# Designing a nanobody against rubredoxin

The target is rubredoxin from Euryarchaeota.

Target sequence: MQRGRYGLQKRLKTRIISDKVFNTKGELMSMAKWQCLECAYMYNPEKGDKSQNVPPGTPFEKLPKTWRCPECKVSIQKYGVFVRRD

Starting nanobody, numbered sequentially rather than by an antibody scheme: QVQLQESGGGLVQAGGSLRLSCAASGTISNFKWEGWYRQAPGKEREFVAAIRRNGSTQYADSVKGRFTISRDNAKNTVYLQMNSLKPEDTAVYYCAVFGRSSSSGTLIEYWGQGTQVTVSS

Backbone model:
């Protein structure tokens, strides 16, 4: 992810970024919802997950490796289990 | 293989109701949940509702309280009752079934072809 003087209009190759959120470090922070394909649970970054001490505003990409689906307990590390659902 | 066929879509006035059906051909012995998604023109497909094997449900916030998902096991059919319809509900509605292979553990998903719902003001 590139940020700079040309970040807003960075060359005609720039993707649409109106739906993206960047933190103070310039990292892309997606507030997209993610769904567990084991049980249909929807992780909502705006709500976080209090049961595992995940505060509101935490993007899925920032969840700890120890995090599990709060409904079915499948590990976040299991390949292919969570899918982005904007 | 499982094939899904949606039905029940159509044109309805705002405030009206529709019931969508999703009939599955074949047996889904290891399914985890079934659900509905929708896609409006120019937008990405979004989750609407799901029903799990144990009967519990999940809804998108935008439809909570207005839509009800249910399942008839004898008919191998999932329904989406849509009440208090709004023009914003206009979309192609897709049903989907998600499961996991018992032999490999691989996630399996099947999708229907979609049914159009149009809500006029």
């Amino acid at each position: 992810m590139q940020r700079g003087r040309y970040g807003l209009q960075k060359r005609l190759k720039t993707r649409i970024i109106s739906d993206k959120v960047f933190n103070t470090k310039g990292e892309l922070m997606s507030m997209a919802k993610w769904q567990c394909l084991e049980c249909a649970y929807m992780y909502n970054p705006e709500k976080g997950d209090k049961s595992q001490n995940v505060p509101p505003g935490t993007p899925f990409e920032k969840l700890p490796k120890t995090w599990r689906c709060p409904e079915c307990k499948v590990s976040i590390q299991k390949y292919g289990v969570f899918v982005r659902r904007d | 293989q499982v094939q899904l066929q949606e039905s029940g879509g159509g044109l309805v006035q705002a405030g009206g109701s529709l019931r969508l059906s999703c009939a599955a051909s074949g047996t889904i012995s290891n399914f985890k949940w079934e659900g509905w998604y929708r896609q409006a023109p120019g937008k990405e497909r979004e989750f609407v509702a799901a029903i799990r094997r144990n009967g519990s449900t999940q809804y998108a916030d935008s439809v909570k309280g207005r839509f009800t998902i249910s399942r008839d096991n004898a008919k191998n059919t999932v329904y989406l009752q849509m009440n208090s319809l709004k023009p914003e509900d206009t979309a192609v509605y897709y049903c989907a079934v998600f499961g996991r292979s018992s032999s490999s553990g691989t996630l399996i998903e099947y999708w229907g072809q979609g049914t159009q719902v149009t809500v006029s003001s």

All structures and binding effects described here are computed, and none is measured.

## The binder's CDR loops

Problem: If F98→H is made in CDR3, does binding to the target suffer?

Solution: No, predicted binding improves greatly. F98 rests against target L37, whereas the smaller, more polar histidine only grazes it. Binder F47 and Q58 gain contacts with target R85 and A40, while binder W33 and Y37 lose theirs with target Q35. The benefit may come from this resettling, since the local contact does not explain it. This becomes the best design so far.

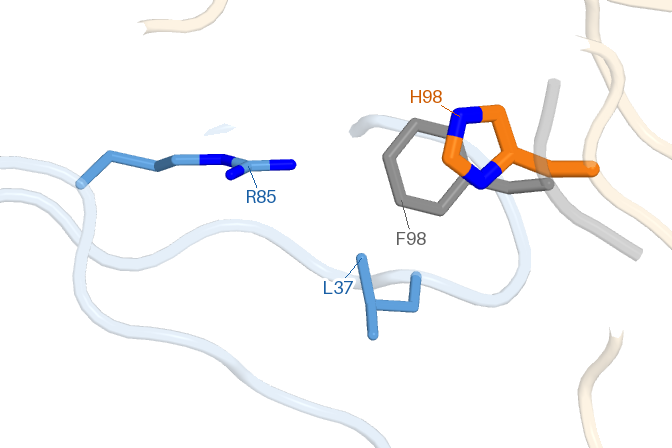
F98→H near target L37 and R85, with the old side chain gray, the new one orange and target residues blue, as in all close-ups. Here and below, any dashes link polar atoms that lie close in one sampled model; the text goes by what most predictions agree on, which may be fewer bonds.

Problem: How does binding shift, if at all, with S29→E in CDR1?

Solution: It hardly shifts in the prediction. Neither side chain makes lasting contact with the target, so the added charge has no evident partner. The design keeps S29.

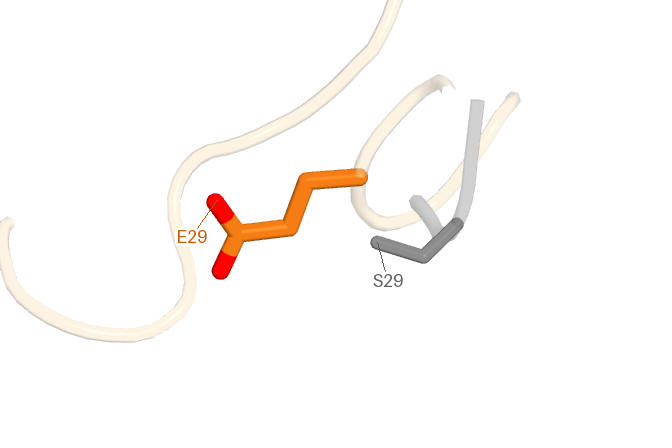
S29→E, with no target residue near enough to draw.

Problem: Which direction does affinity move with A50→T in CDR2?

Solution: Sharply downward, as modelled. The alanine just brushes target A40. Threonine hydrogen-bonds to target Q35, but the binder shifts, and its F47, R52 and Q58 lose contact with target Q35, E71 and A40, respectively. There is probably too little room for a branched side chain, so A50 stays.

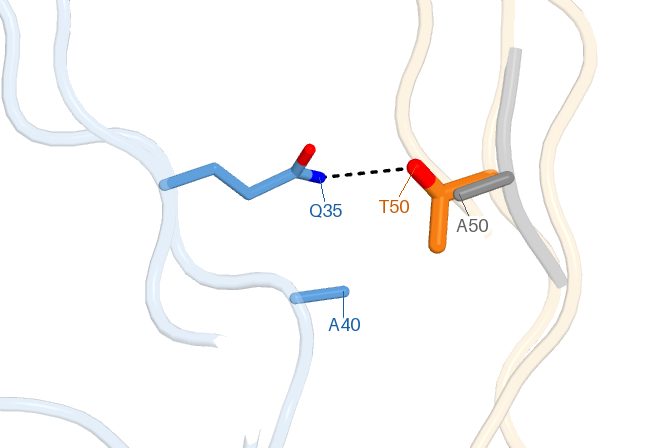
A50→T beside target Q35 and A40, with the old binder laid onto the new pose.

Problem: Does the CDR1 pair K32→D and W33→F make a stronger binder, a weaker one, or no difference?

Solution: A far weaker predicted binder, with no reliable placement on the target. Beforehand, K32 forms a salt bridge with target E38, while W33 covers target L37, C39 and A40 and hydrogen-bonds to the L37 backbone. Aspartate could repel E38, and phenylalanine cannot donate that hydrogen bond, but this round cannot separate the effects. Both are dropped.

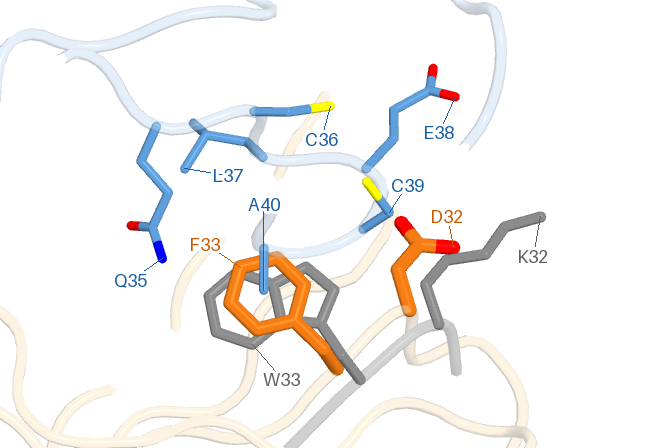
K32→D and W33→F by the target stretch from Q35 to A40.

Problem: Could F31→V in CDR1, Q58→M in CDR2 and L107→Y in CDR3 together give a tighter hold?

Solution: Yes, the predicted hold is tighter. Binder position 31 stays out of contact. M58 lies along target A40, Y41 and M42 as glutamine does, though without its hydrogen bond to the M42 backbone. Y107 keeps leucine's contacts with target L37 and V81, reaches K78 and E38, and hydrogen-bonds to E38. Tyrosine plausibly suits this mix of greasy and charged neighbors, although the credit belongs to the group. All three replacements enter the best design so far.

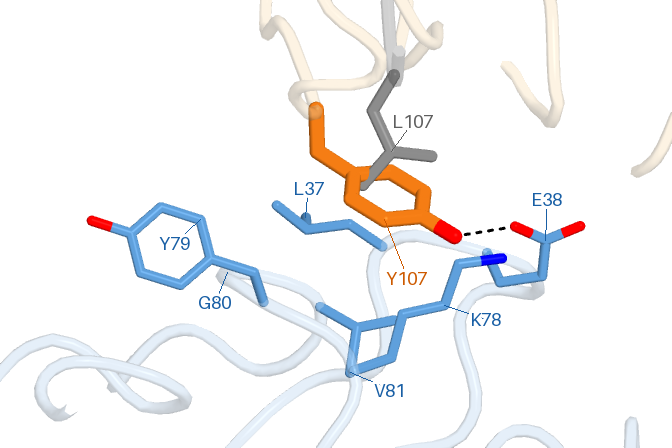
L107→Y among target L37, E38, K78 and V81.

## Around target L37 and E38

Problem: If Y107→W is made in CDR3, does binding suffer?

Solution: Yes, computed binding suffers. Tryptophan still meets target L37, E38 and V81, and trades K78 for G80, but the hydrogen bond to E38 disappears. A larger ring apparently cannot make up for tyrosine's well-placed hydroxyl. Y107 remains.

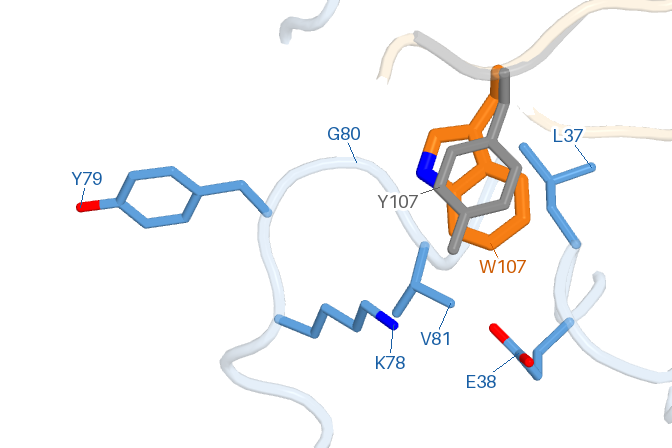
Y107→W near target L37, E38, G80 and V81, with the old binder laid onto the new pose.

Problem: How does binding shift, if at all, with W33→Y in CDR1?

Solution: It shifts far downward in the prediction. Tryptophan spans target Q35, L37, C39 and A40 and bonds to the L37 backbone. With tyrosine, the binder docks differently and the ring meets target L37, E38 and V81 instead. The hydroxyl may fit poorly in the original, largely nonpolar site. The replacement is discarded.

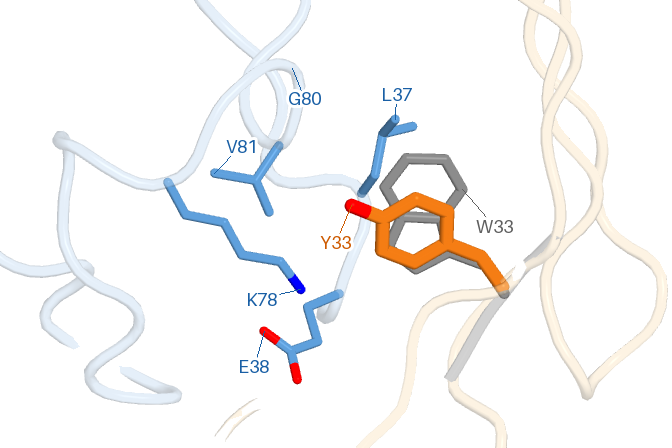
W33→Y near target L37, E38 and V81, with the old binder laid onto the new pose.

Problem: Which direction does affinity move with Y107→I?

Solution: Predicted affinity falls steeply. Isoleucine touches target L37 and E38, but gives up K78, V81 and the hydrogen bond to E38. A short, branched side chain seems unable to bridge the two target loops, so tyrosine stays.

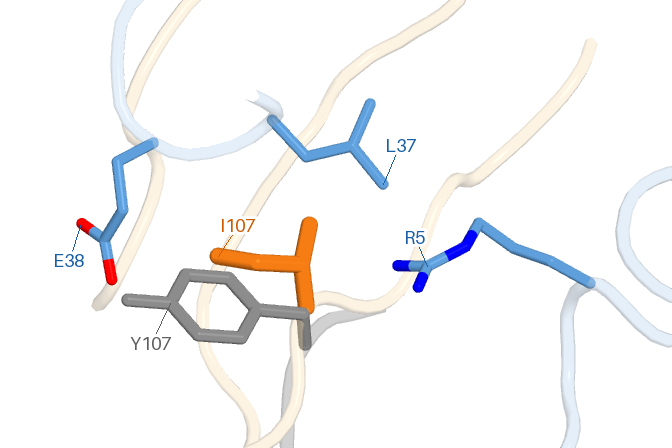
Y107→I beside target L37 and E38, with the old binder laid onto the new pose.

Problem: Where does R52→M in CDR2, with R100→L and Y107→R in CDR3, belong: stronger, weaker or unchanged?

Solution: Much weaker, by computation. M52 touches target C39 but loses arginine's hydrogen bond to its backbone. L100 removes a positive charge near target K78 and settles against G80 and V81. R107 leaves target E38 and bonds to the backbone of G80 and F82, and the binder moves. The new contacts apparently fail to repay the lost ones, though no single replacement can be blamed. None is kept.

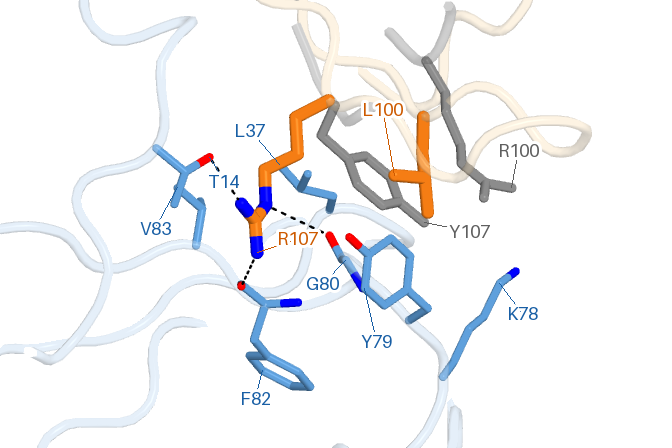
Y107→R and R100→L near target L37, K78, G80, F82 and V83, with the old binder laid onto the new pose.

Problem: Could K32→N together with Y107→F tighten the hold?

Solution: No, the modelled hold is looser. N32 exchanges the salt bridge to target E38 for a hydrogen bond to the L37 backbone. F107 retains much of tyrosine's packing but has no hydroxyl to offer E38. The binder shifts, and its R100 pairs with E38 instead. Either lost bond could contribute, and both replacements are left behind.

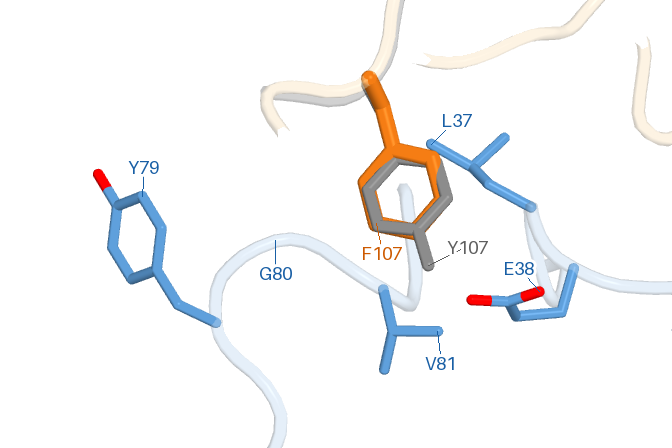
Y107→F near target L37, E38, G80 and V81, with the old binder laid onto the new pose.

## Around target C39 and A40

Problem: If W33→F, R52→M and R100→W are made together, does binding suffer?

Solution: No, it is expected to hold steady. F33 covers target Q35 and L37 through A40, while M52 touches C39, and both give up hydrogen bonds to the target backbone. W100 finds no lasting partner, and binder Y107 gains a hydrogen bond to target K78. Phenylalanine can evidently serve at 33 in this setting, which casts suspicion on K32→D in the earlier pair. The best design so far is unchanged.

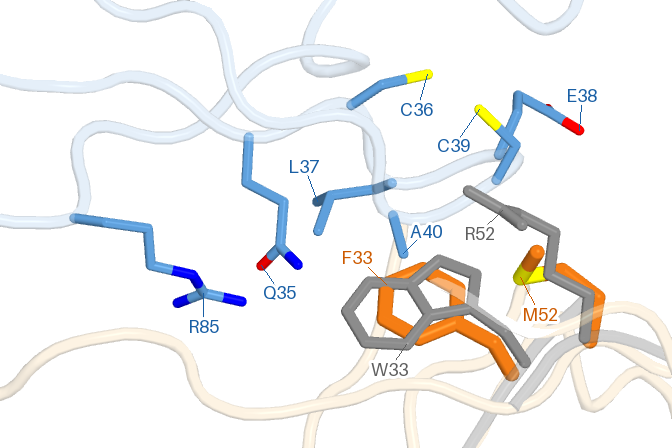
W33→F and R52→M near target Q35, L37, E38, C39 and A40.

Problem: How does binding shift, if at all, with A50→K in CDR2?

Solution: Predicted binding drops sharply, and the complex has no dependable arrangement. Alanine sits just within reach of target A40, where a long, charged lysine probably cannot fit. As with threonine, the light contact seems to signal tight space. Alanine is retained.

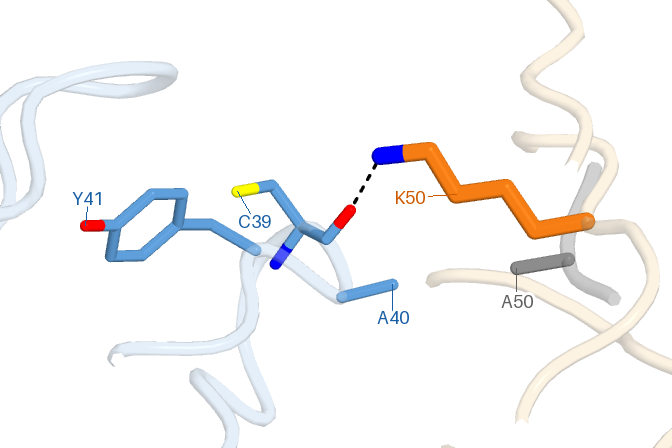
A50→K near target C39, A40 and Y41.

## Charged and polar positions across the binder's loops

Problem: Which direction does affinity move with E109→P in CDR3?

Solution: It stays about level in the prediction. E109 touches target L37 and forms a salt bridge with R85, and proline does neither. That charge pair may add little because water competes for both partners. E109 stays in the design.

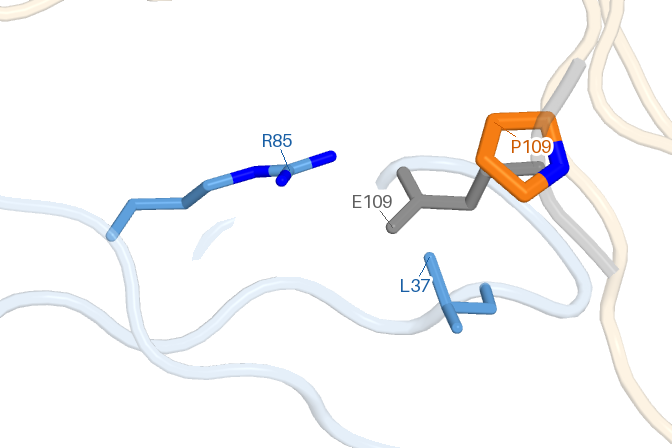
E109→P near target L37 and R85.

Problem: Does K32→Y in CDR1 count as stronger, weaker or no change?

Solution: No real change is predicted. Tyrosine loses the salt bridge to target E38 but still leans against that residue, and binder W33 now touches it too. Packing can apparently substitute for the charge pair. K32 is kept.

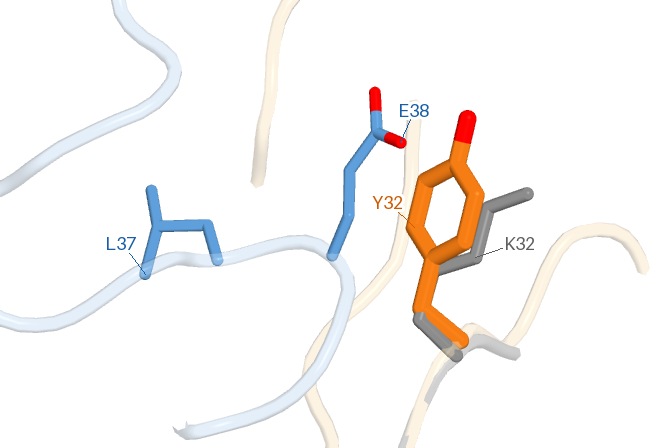
K32→Y beside target L37 and E38.

Problem: Could W33→F with E34→N in CDR1 give a tighter hold?

Solution: Yes, a tighter hold is predicted. F33 loses the hydrogen bond to the target L37 backbone but keeps tryptophan's packing partners and adds E38. Binder M58 also reaches target E71. Position 34 has no lasting target contact before or after, so asparagine may act indirectly, perhaps by removing negative charge near target E38. Neither replacement is tested alone, and both join the best design so far.

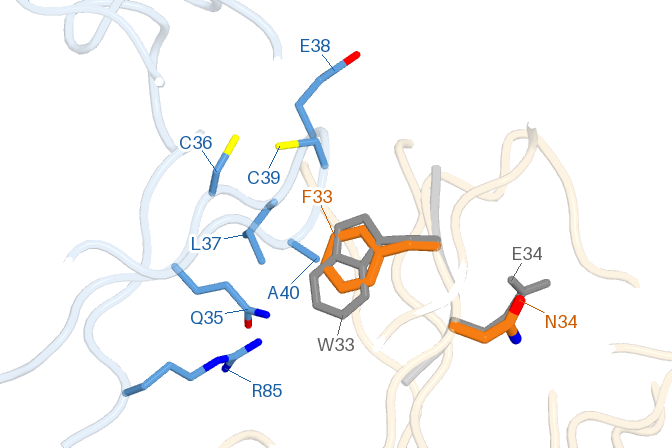
W33→F and E34→N by the target stretch from Q35 to A40.

Problem: If N54→D is made in CDR2, does binding suffer?

Solution: No, computed binding holds steady. Neither residue engages the target, which probably explains why the extra charge matters little. The replacement is not adopted.

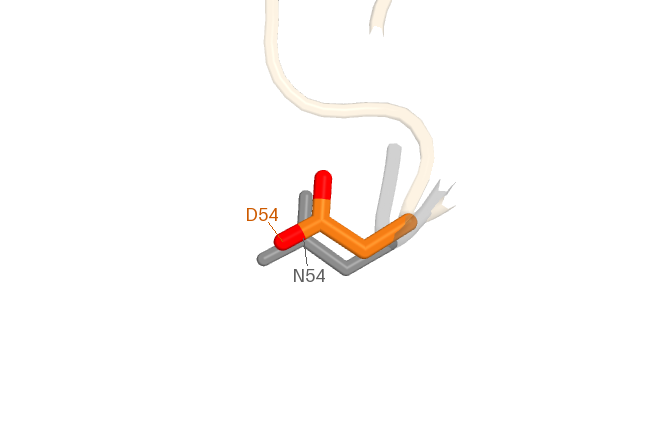
N54→D, with no target residue close enough to show.

Problem: How does binding shift, if at all, with F33→L and Y107→D?

Solution: It is predicted to fall greatly, leaving no trustworthy binding pose. F33 covers target Q35 and L37 through A40, while Y107 lies against L37, G80 and V81 and bonds to E38. The pair removes both rings flanking L37 and may put a repelling charge near E38. Their separate costs are unknown, and neither is kept.

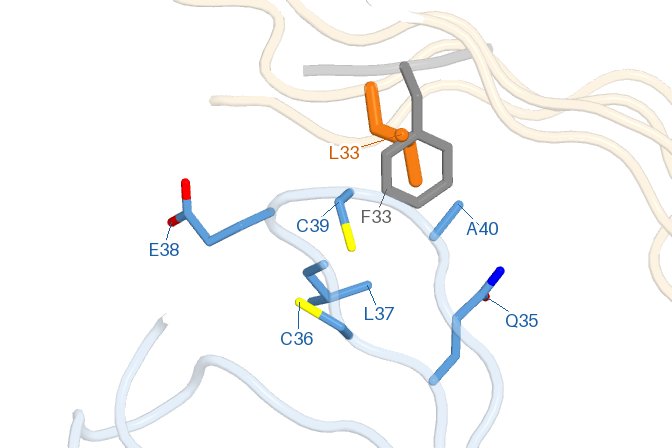
F33→L by target Q35, L37, E38, C39 and A40.

Problem: Which direction does affinity move with R53→S, N54→D and S56→K in CDR2?

Solution: Essentially nowhere, as modelled. These positions make no sustained target contact in either version. Neighboring binder R52 loses its hydrogen bond to the target C39 backbone at no clear cost. The replacements are not carried forward.

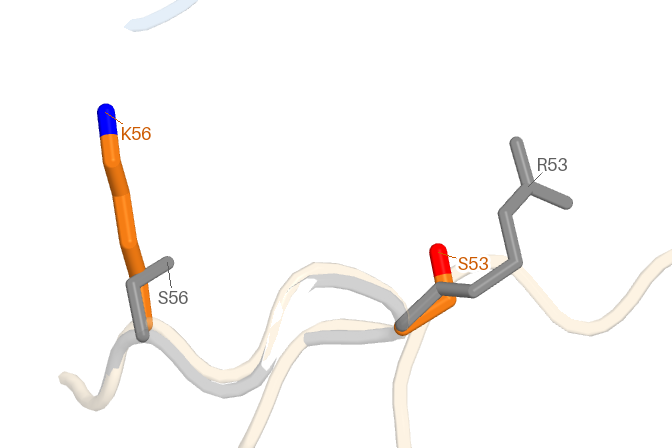
R53→S and S56→K, with the old binder laid onto the new pose and no target residue near enough to draw.

## The whole interface

The best design overall carries F31→V, W33→F, E34→N, Q58→M, F98→H and L107→Y. It is predicted to bind far better than the start, and its interface is modelled with confidence.

Final sequence: QVQLQESGGGLVQAGGSLRLSCAASGTISNVKFNGWYRQAPGKEREFVAAIRRNGSTMYADSVKGRFTISRDNAKNTVYLQMNSLKPEDTAVYYCAVHGRSSSSGTYIEYWGQGTQVTVSS

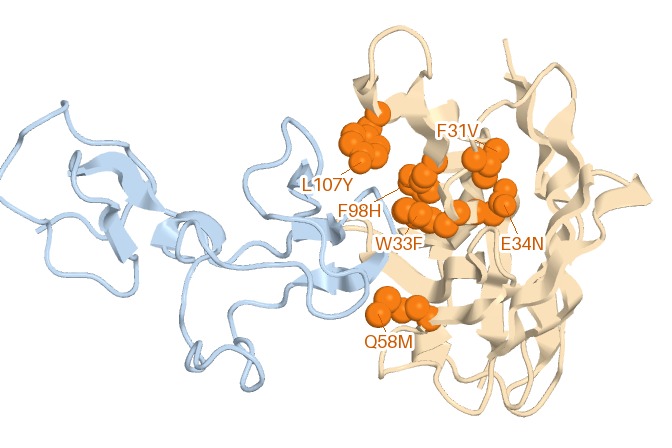
The final complex, with the target pale blue, the binder pale orange and side chains that differ from the start as orange spheres.

The predictions favor a binder that flanks target L37 with aromatic rings. Binder position 33 suits phenylalanine or tryptophan, lying across target Q35 to A40. Position 107 suits tyrosine, whose ring reaches target V81 while its hydroxyl can bond to E38. Histidine is strongly preferred to phenylalanine at 98, though the contacts leave the reason unclear.

Around this core, the favored design has binder M58 against target A40 and Y41, framework F47 against target M42, and framework Y37 bonded to target Q35. Binder K32 and E109 form salt bridges, but each can be replaced with little predicted effect, as can the noncontacting residues tried at 29, 53, 54 and 56.

The predictions argue against enlarging binder A50, putting tyrosine at 33, or exchanging Y107 for tryptophan or isoleucine. Aspartate at 32 or 107, near target E38, also looks risky, although each appears only alongside another replacement.